# Fitting a nanobody to a cotton SKP1-like protein

How do you cover an oily patch that is surrounded by charges of both signs? This mostly helical site on a SKP1-like protein from Gossypium mixes aromatic rings and small alanines with glutamates and lysines. A binder has to shield the hydrophobic surface while leaving each charge with water or a partner.

Target sequence: MSVTATETNKITLLTADEEEFVVDEAIAMEFGTVKMYYEDNPDSCDEAIPLPNVTSKYLAKVIEYYKWHVEHRAKKAPKPVKIKFLQYEEEEDEEAKAFDKALFNTLDNEGMKQMIMAANYLDAKDLLEMLTQAVADRIKK

Starting nanobody: EVQLVESGGGVVQPGGSLRLSCVASRIDIEDKIMAWYRQTPGNQRDWLATIASPDFTDYADSVKGRFTVSRDNAKNTVYLQMNSLRPEDTALYYCRDRLESYWGQGTLVTVSS

The predicted pose of the binder on its target:
């Protein structure tokens, strides 16, 4: 009768500058580096996972990116497959592109380099791909 | 508690203009990525525009060139200037901080002859 909310699993991350971040499992599972560690050691969920190559400034933006995108993907309607024989095509997601640009709009080239290094260290594939494209776009200007 | 209050909606003729306001309390909009949305009955909310510090704006293709998002940090207010309004712009309009999960009451815009 009483609704017992499933306790969301939390994963604690410890940055190079010794700040702790507590994140939902769904967000942490986007980080290949953390996902492998957590899956190999599930009973260590109470212990902070050290991230010696990522500082809190950049980890905060990584977490914000995935917090928004994980929620956004969960709320989108499934898209129809337009060309099954050749390949499927998805509609362009204008909102997501605007969010990405807004989130990183204050970073200069050094900040973007640091973001790419953080995404690469974390094996955060979607973020790394987006950041790489964003830097390419800045150079073409 | 954080509140976002939309206002400025009303009834206008096609081709007309309206300016919507979104007044925030308990947060500083300068530090936030803010966005405007609209919704017609029975449909999902549609994203319209995003604004972030210092000078970032972006728009959905459906409103680009007709709508302009702006802000006044001193008044903690985000605006949506809507020009060349069409009947399909009739909807309930909402503003939102990108990470907040709740929606307010919105402000109704009706475009009809």
């Amino acid at each position: 009768m009483s609704v017992t909310a499933t306790e969301t699993n939390k994963i604690t991350l410890l940055t190079a500058d010794e700040e702790e971040f507590v994140v939902d499992e769904a967000i942490a599972m986007e980080f290949g580096t953390v996902k492998m560690y957590y899956e190999d050691n599930p009973d260590s969920c109470d212990e902070a996972i050290p991230l010696p190559n990522v500082t809190s400034k950049y980890l905060a933006k990584v977490i914000e990116y995935y917090k928004w995108h994980v929620e956004h993907r969960a709320k989108k309607a499934p898209k129809p497959v337009k060309i099954k024989f050749l390949q499927y095509e998805e509609e362009e997601d204008e909102e997501a592109k605007a969010f990405d640009k807004a989130l990183f709009n204050t970073l200069d080239n050094e900040g973007m380099k640091q973001m790419i290094m953080a995404a690469n260290y974390l094996d955060a594939k979607d973020l790394l791909e987006m950041l790489t494209q964003a830097v390419a776009d800045r150079i073409k200007k | 508690e954080v509140q976002l209050v939309e206002s400025g909606g009303g009834v206008v003729q096609p081709g007309g203009s309206l300016r919507l306001s979104c007044v925030a309390s308990r947060i500083d909009i300068e530090d936030k990525i803010m966005a405007w949305y609209r919704q017609t009955p029975g449909n999902q909310r549609d994203w319209l525009a995003t604004i972030a510090s210092p000078d970032f704006t972006d728009y959905a293709d459906s409103v680009k060139g007709r709508f302009t998002v702006s802000r006044d940090n001193a008044k903690n207010t985000v605006y949506l200037q809507m020009n060349s309004l069409r009947p399909e712009d009739t909807a309930l309009y909402y503003c939102r901080d990108r990470l907040e999960s709740y929606w307010g009451q919105g402000t109704l815009v009706t475009v009809s002859s």

Numbering runs sequentially along each chain rather than following an antibody scheme. Every structure and binding outcome here is computed, and none is measured.

In the starting model, the binder's CDR1 loop sets Ile33 against target Phe99, Ala102 and Leu103. CDR2 lies by target Asn105, CDR3 reaches Glu64 and Trp68, and the framework meets Glu94 and Glu95.

## 1. Ala52Gly, Ser53Gly and Pro54Gly

With Ala52Gly, Ser53Gly and Pro54Gly in CDR2, predicted binding is stronger. Position 53 loses its backbone hydrogen bond to target Asn105, and the glycines only graze the surface. In CDR3, binder Ser101 gains a hydrogen bond to target Glu71. A more flexible loop may let the nanobody settle differently, though no single change can take the credit. This design becomes the incumbent, the best so far.

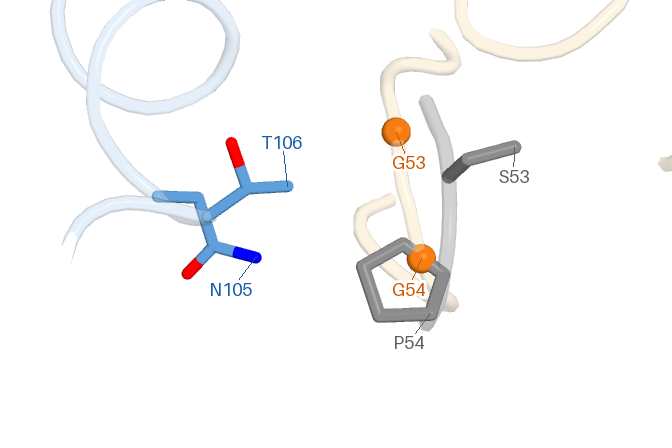
Ser53Gly and Pro54Gly, with old side chains in gray, new residues in orange, and target Asn105 and Thr106 in blue. In every panel, a dashed line is a polar contact in that particular model; a bond that most other predictions lack is treated as absent in the text.

## 2. Ile33Thr, Arg98Lys and Leu99Ile

Together, Ile33Thr, Arg98Lys and Leu99Ile are strongly disfavored by the calculation. The smaller, polar Thr33 keeps target Ala102 but loses Phe99 and Leu103. In CDR3, Lys98 forms a salt bridge with target Glu95 instead of Glu64, and Ile99 picks up target Phe99. Lost hydrophobic cover at position 33 is a plausible but unisolated cause.

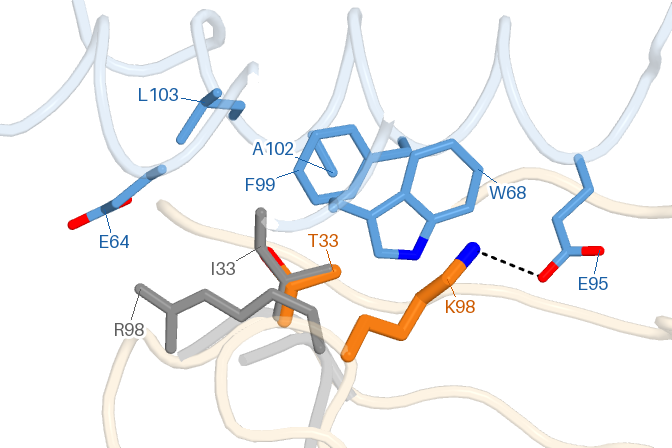
Arg98Lys and Ile33Thr among target Glu64, Trp68, Glu95, Phe99, Ala102 and Leu103.

## 3. Phe56Met

Phe56Met, in CDR2, comes out behind in the prediction. Methionine still lies against target Lys101, Ala102 and Asn105, but binder Ser101 loses its bond to Glu71. A rigid, flat ring may cover this helix better than a flexible chain.

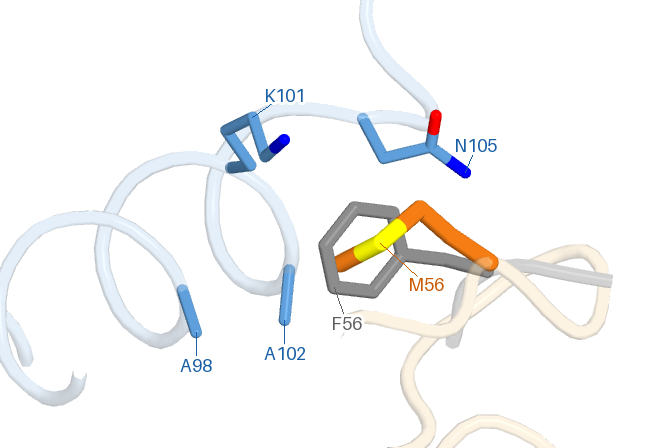
Phe56Met beside target Ala98, Lys101, Ala102 and Asn105.

## 4. Thr50Asn

The predicted effect of Thr50Asn is negative. This CDR2 threonine brushes target Ala98 and Ala102, and asparagine adds a faint contact with Phe99. These nonpolar side chains offer an amide no hydrogen bond, which may explain the cost.

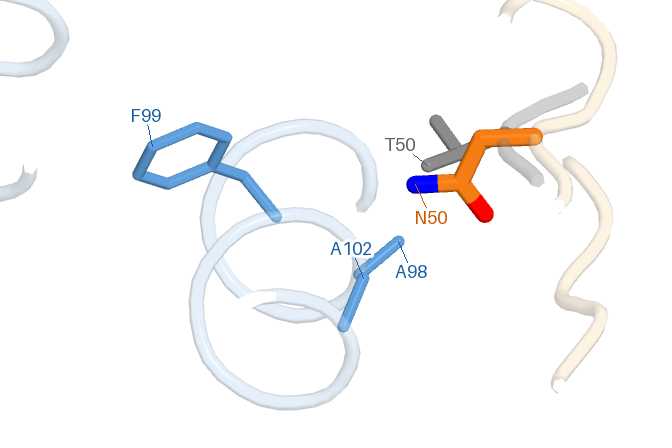
Thr50Asn facing target Ala98, Phe99 and Ala102.

## 5. Arg96Thr

Predicted binding is much weaker with Arg96Thr. In the incumbent, this CDR3 arginine forms a salt bridge with target Glu71, despite the positive Lys75 nearby. Threonine has neither the reach nor the charge for that. The variant cannot be placed reliably, so its contacts are unknown.

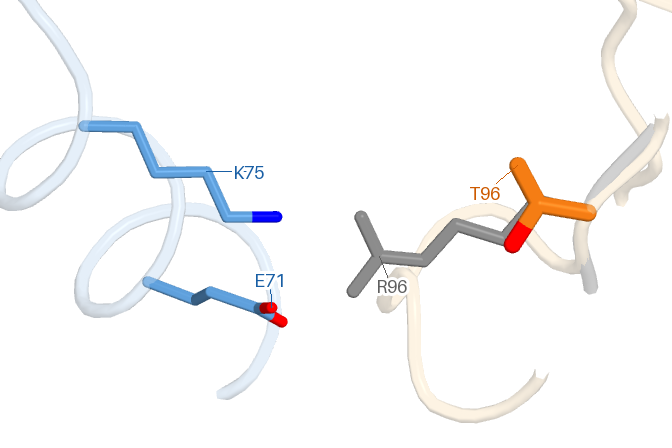
Arg96Thr laid onto the incumbent's pose, near target Glu71 and Lys75.

## 6. Gly53Ile

Gly53Ile falls far behind in the prediction. Where glycine skims the target, isoleucine rests on Thr106 and makes a backbone hydrogen bond to Asn105. These added contacts do not explain the loss.

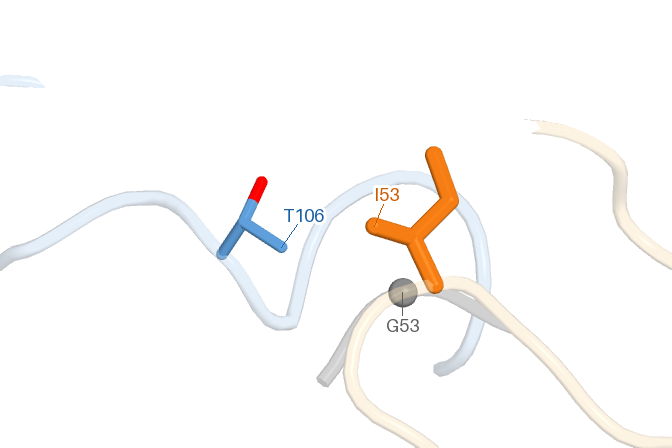
Gly53Ile next to target Thr106.

## 7. Lys32His, Gly52Ala and Arg98Gly

Combining Lys32His, Gly52Ala and Arg98Gly has a large negative predicted effect. Position 32 in CDR1 makes no lasting contact either way, and Ala52 sits more snugly on target Ala102. Gly98 gives up the salt bridge to target Glu64, the packing on Phe99 and most of the contact with Trp68. That makes it the likeliest culprit, though it is not tested alone.

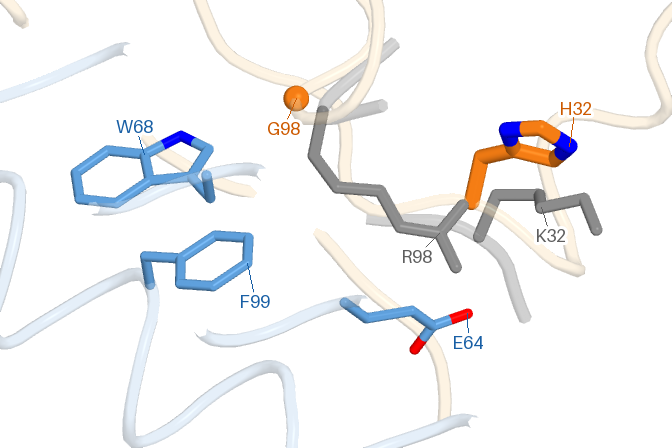
Arg98Gly and Lys32His with target Glu64, Trp68 and Phe99.

## 8. Arg98Gln

Arg98Gln is favored by the calculation. Glutamine drops the salt bridge to target Glu64 but stays on Phe99, hydrogen bonds to Glu95 and makes a backbone hydrogen bond with Trp68. Nearby, binder Glu100 gains a salt bridge to target Lys67, while Ser101 loses its bond to Glu71. A shorter, neutral side chain seems to suit this border between rings and charges. The change joins the incumbent.

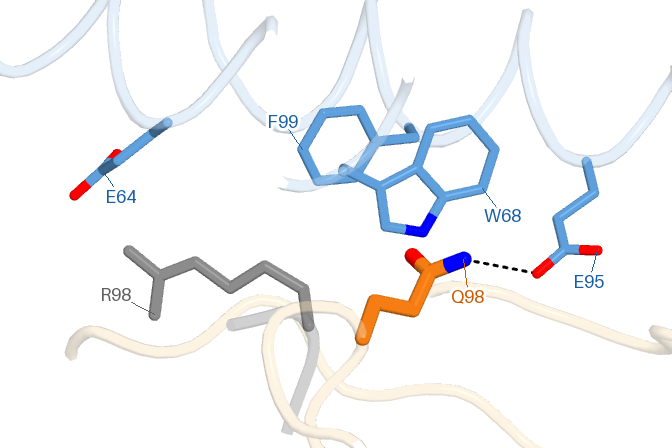
Arg98Gln among target Glu64, Trp68, Glu95 and Phe99.

## 9. Asp58Glu

Asp58Glu leaves predicted binding about the same. Either acid at this CDR2 position leans on target Ala98, and the extra methylene finds no new partner. The incumbent keeps aspartate.

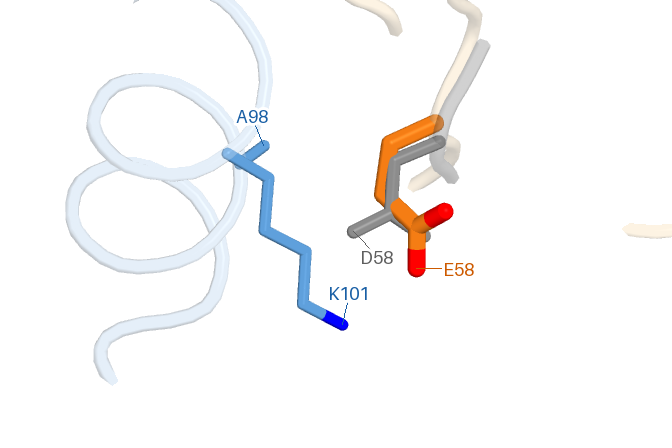
Asp58Glu near target Ala98 and Lys101.

## 10. Leu99Val

Leu99Val, in CDR3, comes out ahead in the prediction. Valine keeps target Glu64 and Phe99 and trades Trp68 for Lys67. Binder Gln98 now packs against Trp68 in place of its backbone bond, Arg96 adds a salt bridge to target Glu95, and Ser101 regains Glu71. The compact side chain may help the whole loop seat itself, and it is carried forward.

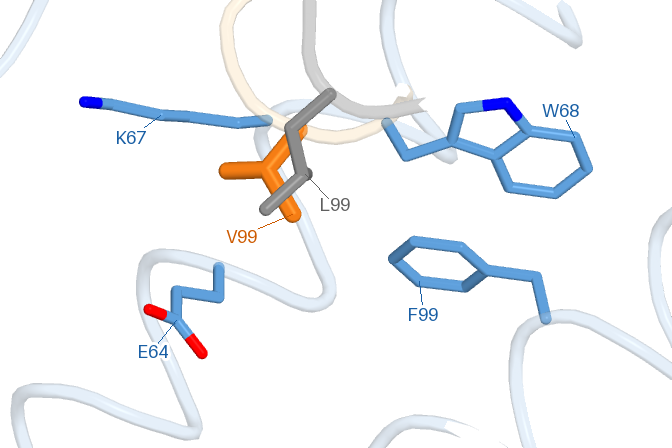
Leu99Val with target Glu64, Lys67, Trp68 and Phe99.

## 11. Asp58Glu

On the new incumbent, the predicted effect of Asp58Glu is neutral. Contact with target Ala98 persists, while binder Gln98 slips off target Trp68 at no evident cost. Aspartate stays.

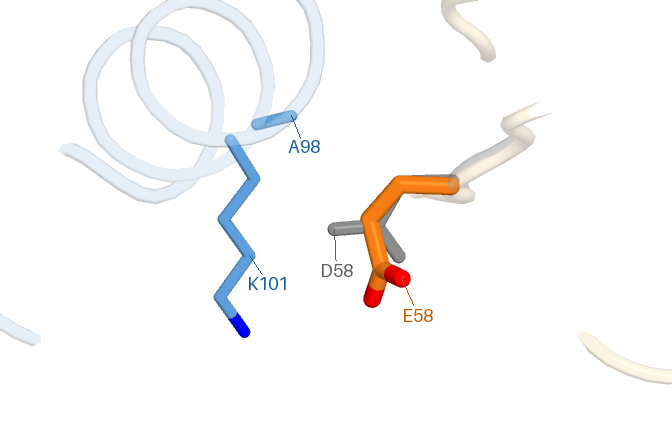
Asp58Glu beside target Ala98 and Lys101.

## 12. Gly53Pro

Gly53Pro draws level in the prediction and is not adopted. The incumbent's Gly53 now has a backbone hydrogen bond to target Asn105, and proline preserves it. Since proline is so rigid, flexibility at this position appears dispensable.

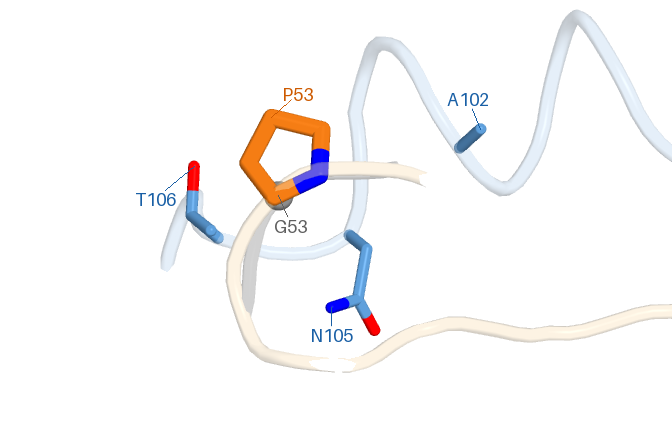
Gly53Pro near target Ala102, Asn105 and Thr106.

## 13. Gly52Ala

The calculation neither favors nor disfavors Gly52Ala. The added methyl firms up a glancing contact with target Ala102, but binder Gln98 loses its packing on Trp68 and its bond to Glu95. These effects may cancel, and glycine remains.

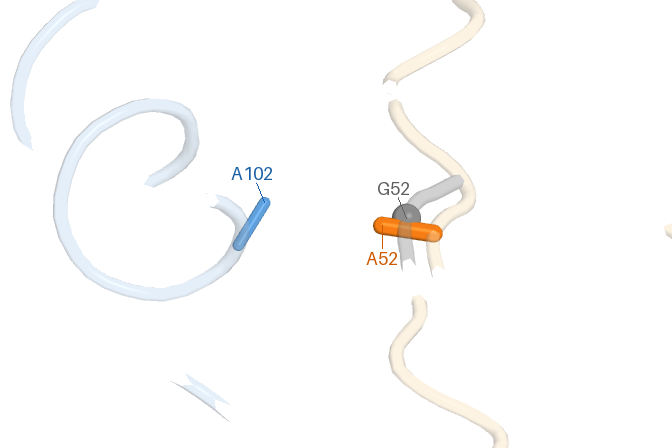
Gly52Ala facing target Ala102.

## 14. Gly53Leu

With Gly53Leu, predicted binding hardly moves. Leucine exchanges the backbone bond to target Asn105 for packing against Thr106. There seems to be room for bulk here but no reward, so the incumbent stands.

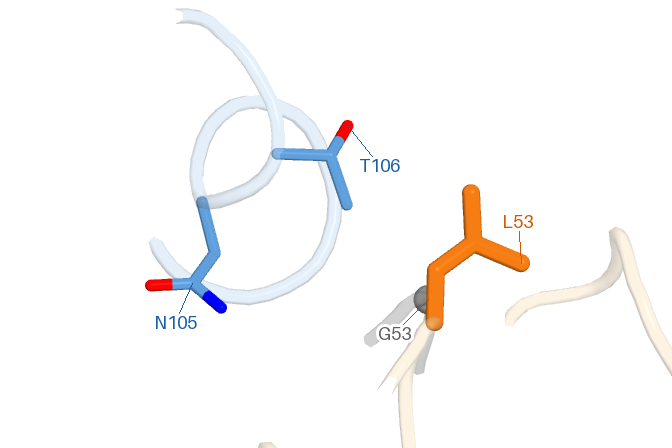
Gly53Leu beside target Asn105 and Thr106.

## 15. Gly53Ser

Gly53Ser restores the starting residue and makes little predicted difference. Serine loses the backbone bond to target Asn105 and only grazes Thr106, suggesting that this bond contributes little. Glycine is retained.

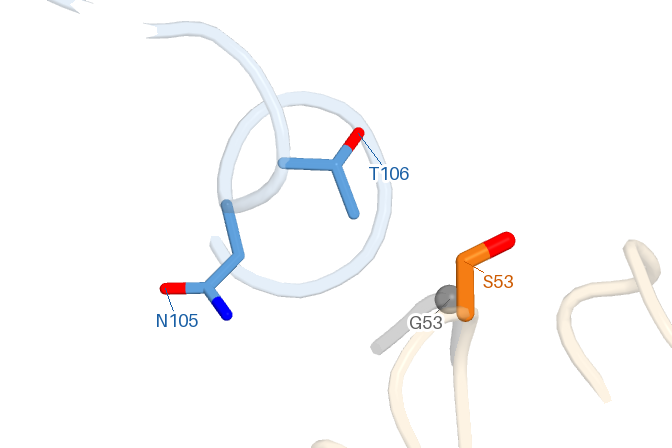
Gly53Ser with target Asn105 and Thr106.

## 16. Gly53Lys, Gln98Val and Val99Leu

The design carrying Gly53Lys, Gln98Val and Val99Leu roughly ties with the incumbent in the prediction. Lys53 loses the bond to target Asn105. Val98 still covers target Trp68 and Phe99 but cannot bond to Glu95, while Leu99 adds Trp68 and a backbone bond with Lys67. Binder Asp58 gains a salt bridge to target Lys101, as Arg96 lets go of Glu95 and Ser101 of Glu71. Gains may offset losses, and none of the changes is kept.

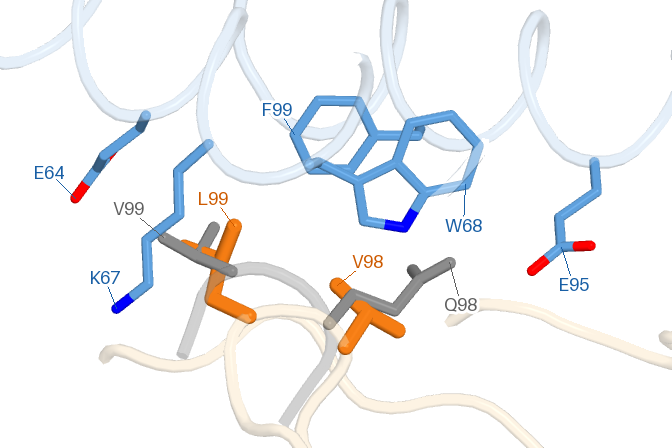
Val99Leu and Gln98Val among target Glu64, Lys67, Trp68, Glu95 and Phe99.

## 17. Gly53Thr

Predicted binding is essentially unchanged by Gly53Thr, so glycine stays. Threonine loses the backbone bond and lightly touches target Ala102, Asn105 and Thr106. It branches just as isoleucine does, so branching alone is unlikely to explain design 6, which also had a different CDR3.

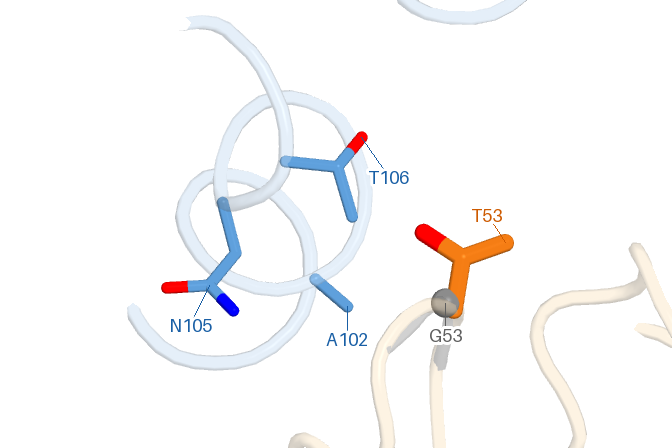
Gly53Thr near target Ala102, Asn105 and Thr106.

## 18. Thr50Asp

Thr50Asp is heavily disfavored by the calculation, which finds no dependable placement for it. Threonine sits close to target Ala98 and Ala102. A carboxylate there would probably shed water without gaining a partner, a harsher version of asparagine's likely problem.

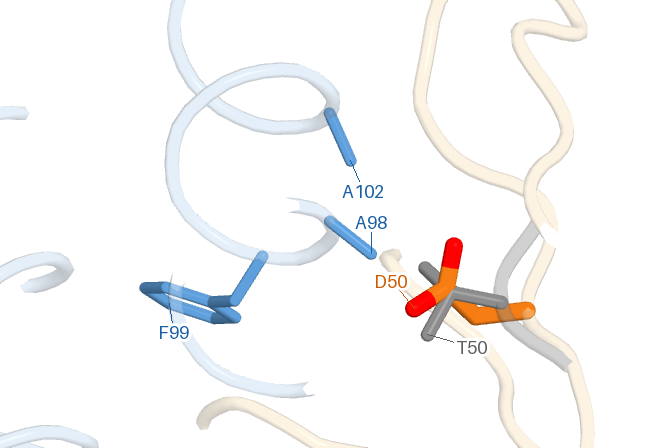
Thr50Asp laid onto the incumbent's pose, by target Ala98, Phe99 and Ala102.

## What this target wants

The best overall is design 10, which carries Ala52Gly, Ser53Gly, Pro54Gly, Arg98Gln and Leu99Val. Its predicted binding is much stronger than the starting nanobody's, and its interface is modelled with confidence.

Final sequence: EVQLVESGGGVVQPGGSLRLSCVASRIDIEDKIMAWYRQTPGNQRDWLATIGGGDFTDYADSVKGRFTVSRDNAKNTVYLQMNSLRPEDTALYYCRDQVESYWGQGTLVTVSS

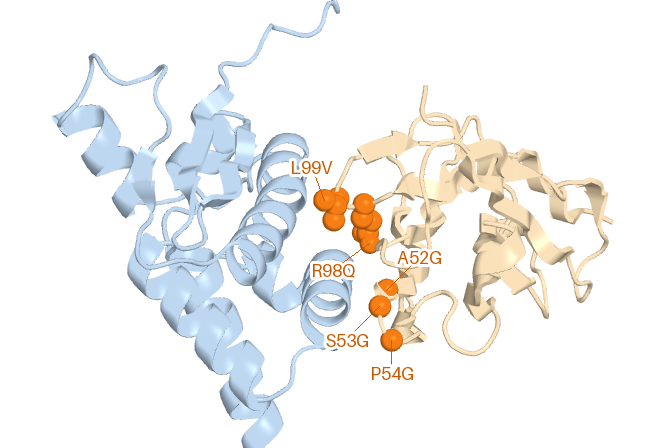
The final complex, with the target in pale blue, the binder in pale orange, and side chains that differ from the start as orange spheres.

The predictions favor hydrophobic cover from binder Ile33, over target Phe99, Ala102 and Leu103, and an aromatic ring at position 56. Framework Tyr37, Trp47 and Asp61 meet the helix around target Glu94 and Glu95, though they are never varied.

In CDR3, they favor a long, positive Arg96 pairing with target Glu71 and Glu95. Position 98 appears to need a side chain that covers target Trp68 and Phe99, with glutamine preferred to arginine and a compact valine beside it at 99. Binder Glu100 and Ser101 supply polar partners for target Lys67 and Glu71.

In CDR2, the glycines are favored as a group, although position 52 accepts alanine and 53 accepts varied residues alongside the final CDR3. The predictions argue against an amide or acid at 50, methionine at 56, threonine at 96 and, at least with the earlier CDR3, isoleucine at 53. Threonine at 33 and glycine at 98 also look risky, though each appears only alongside other changes.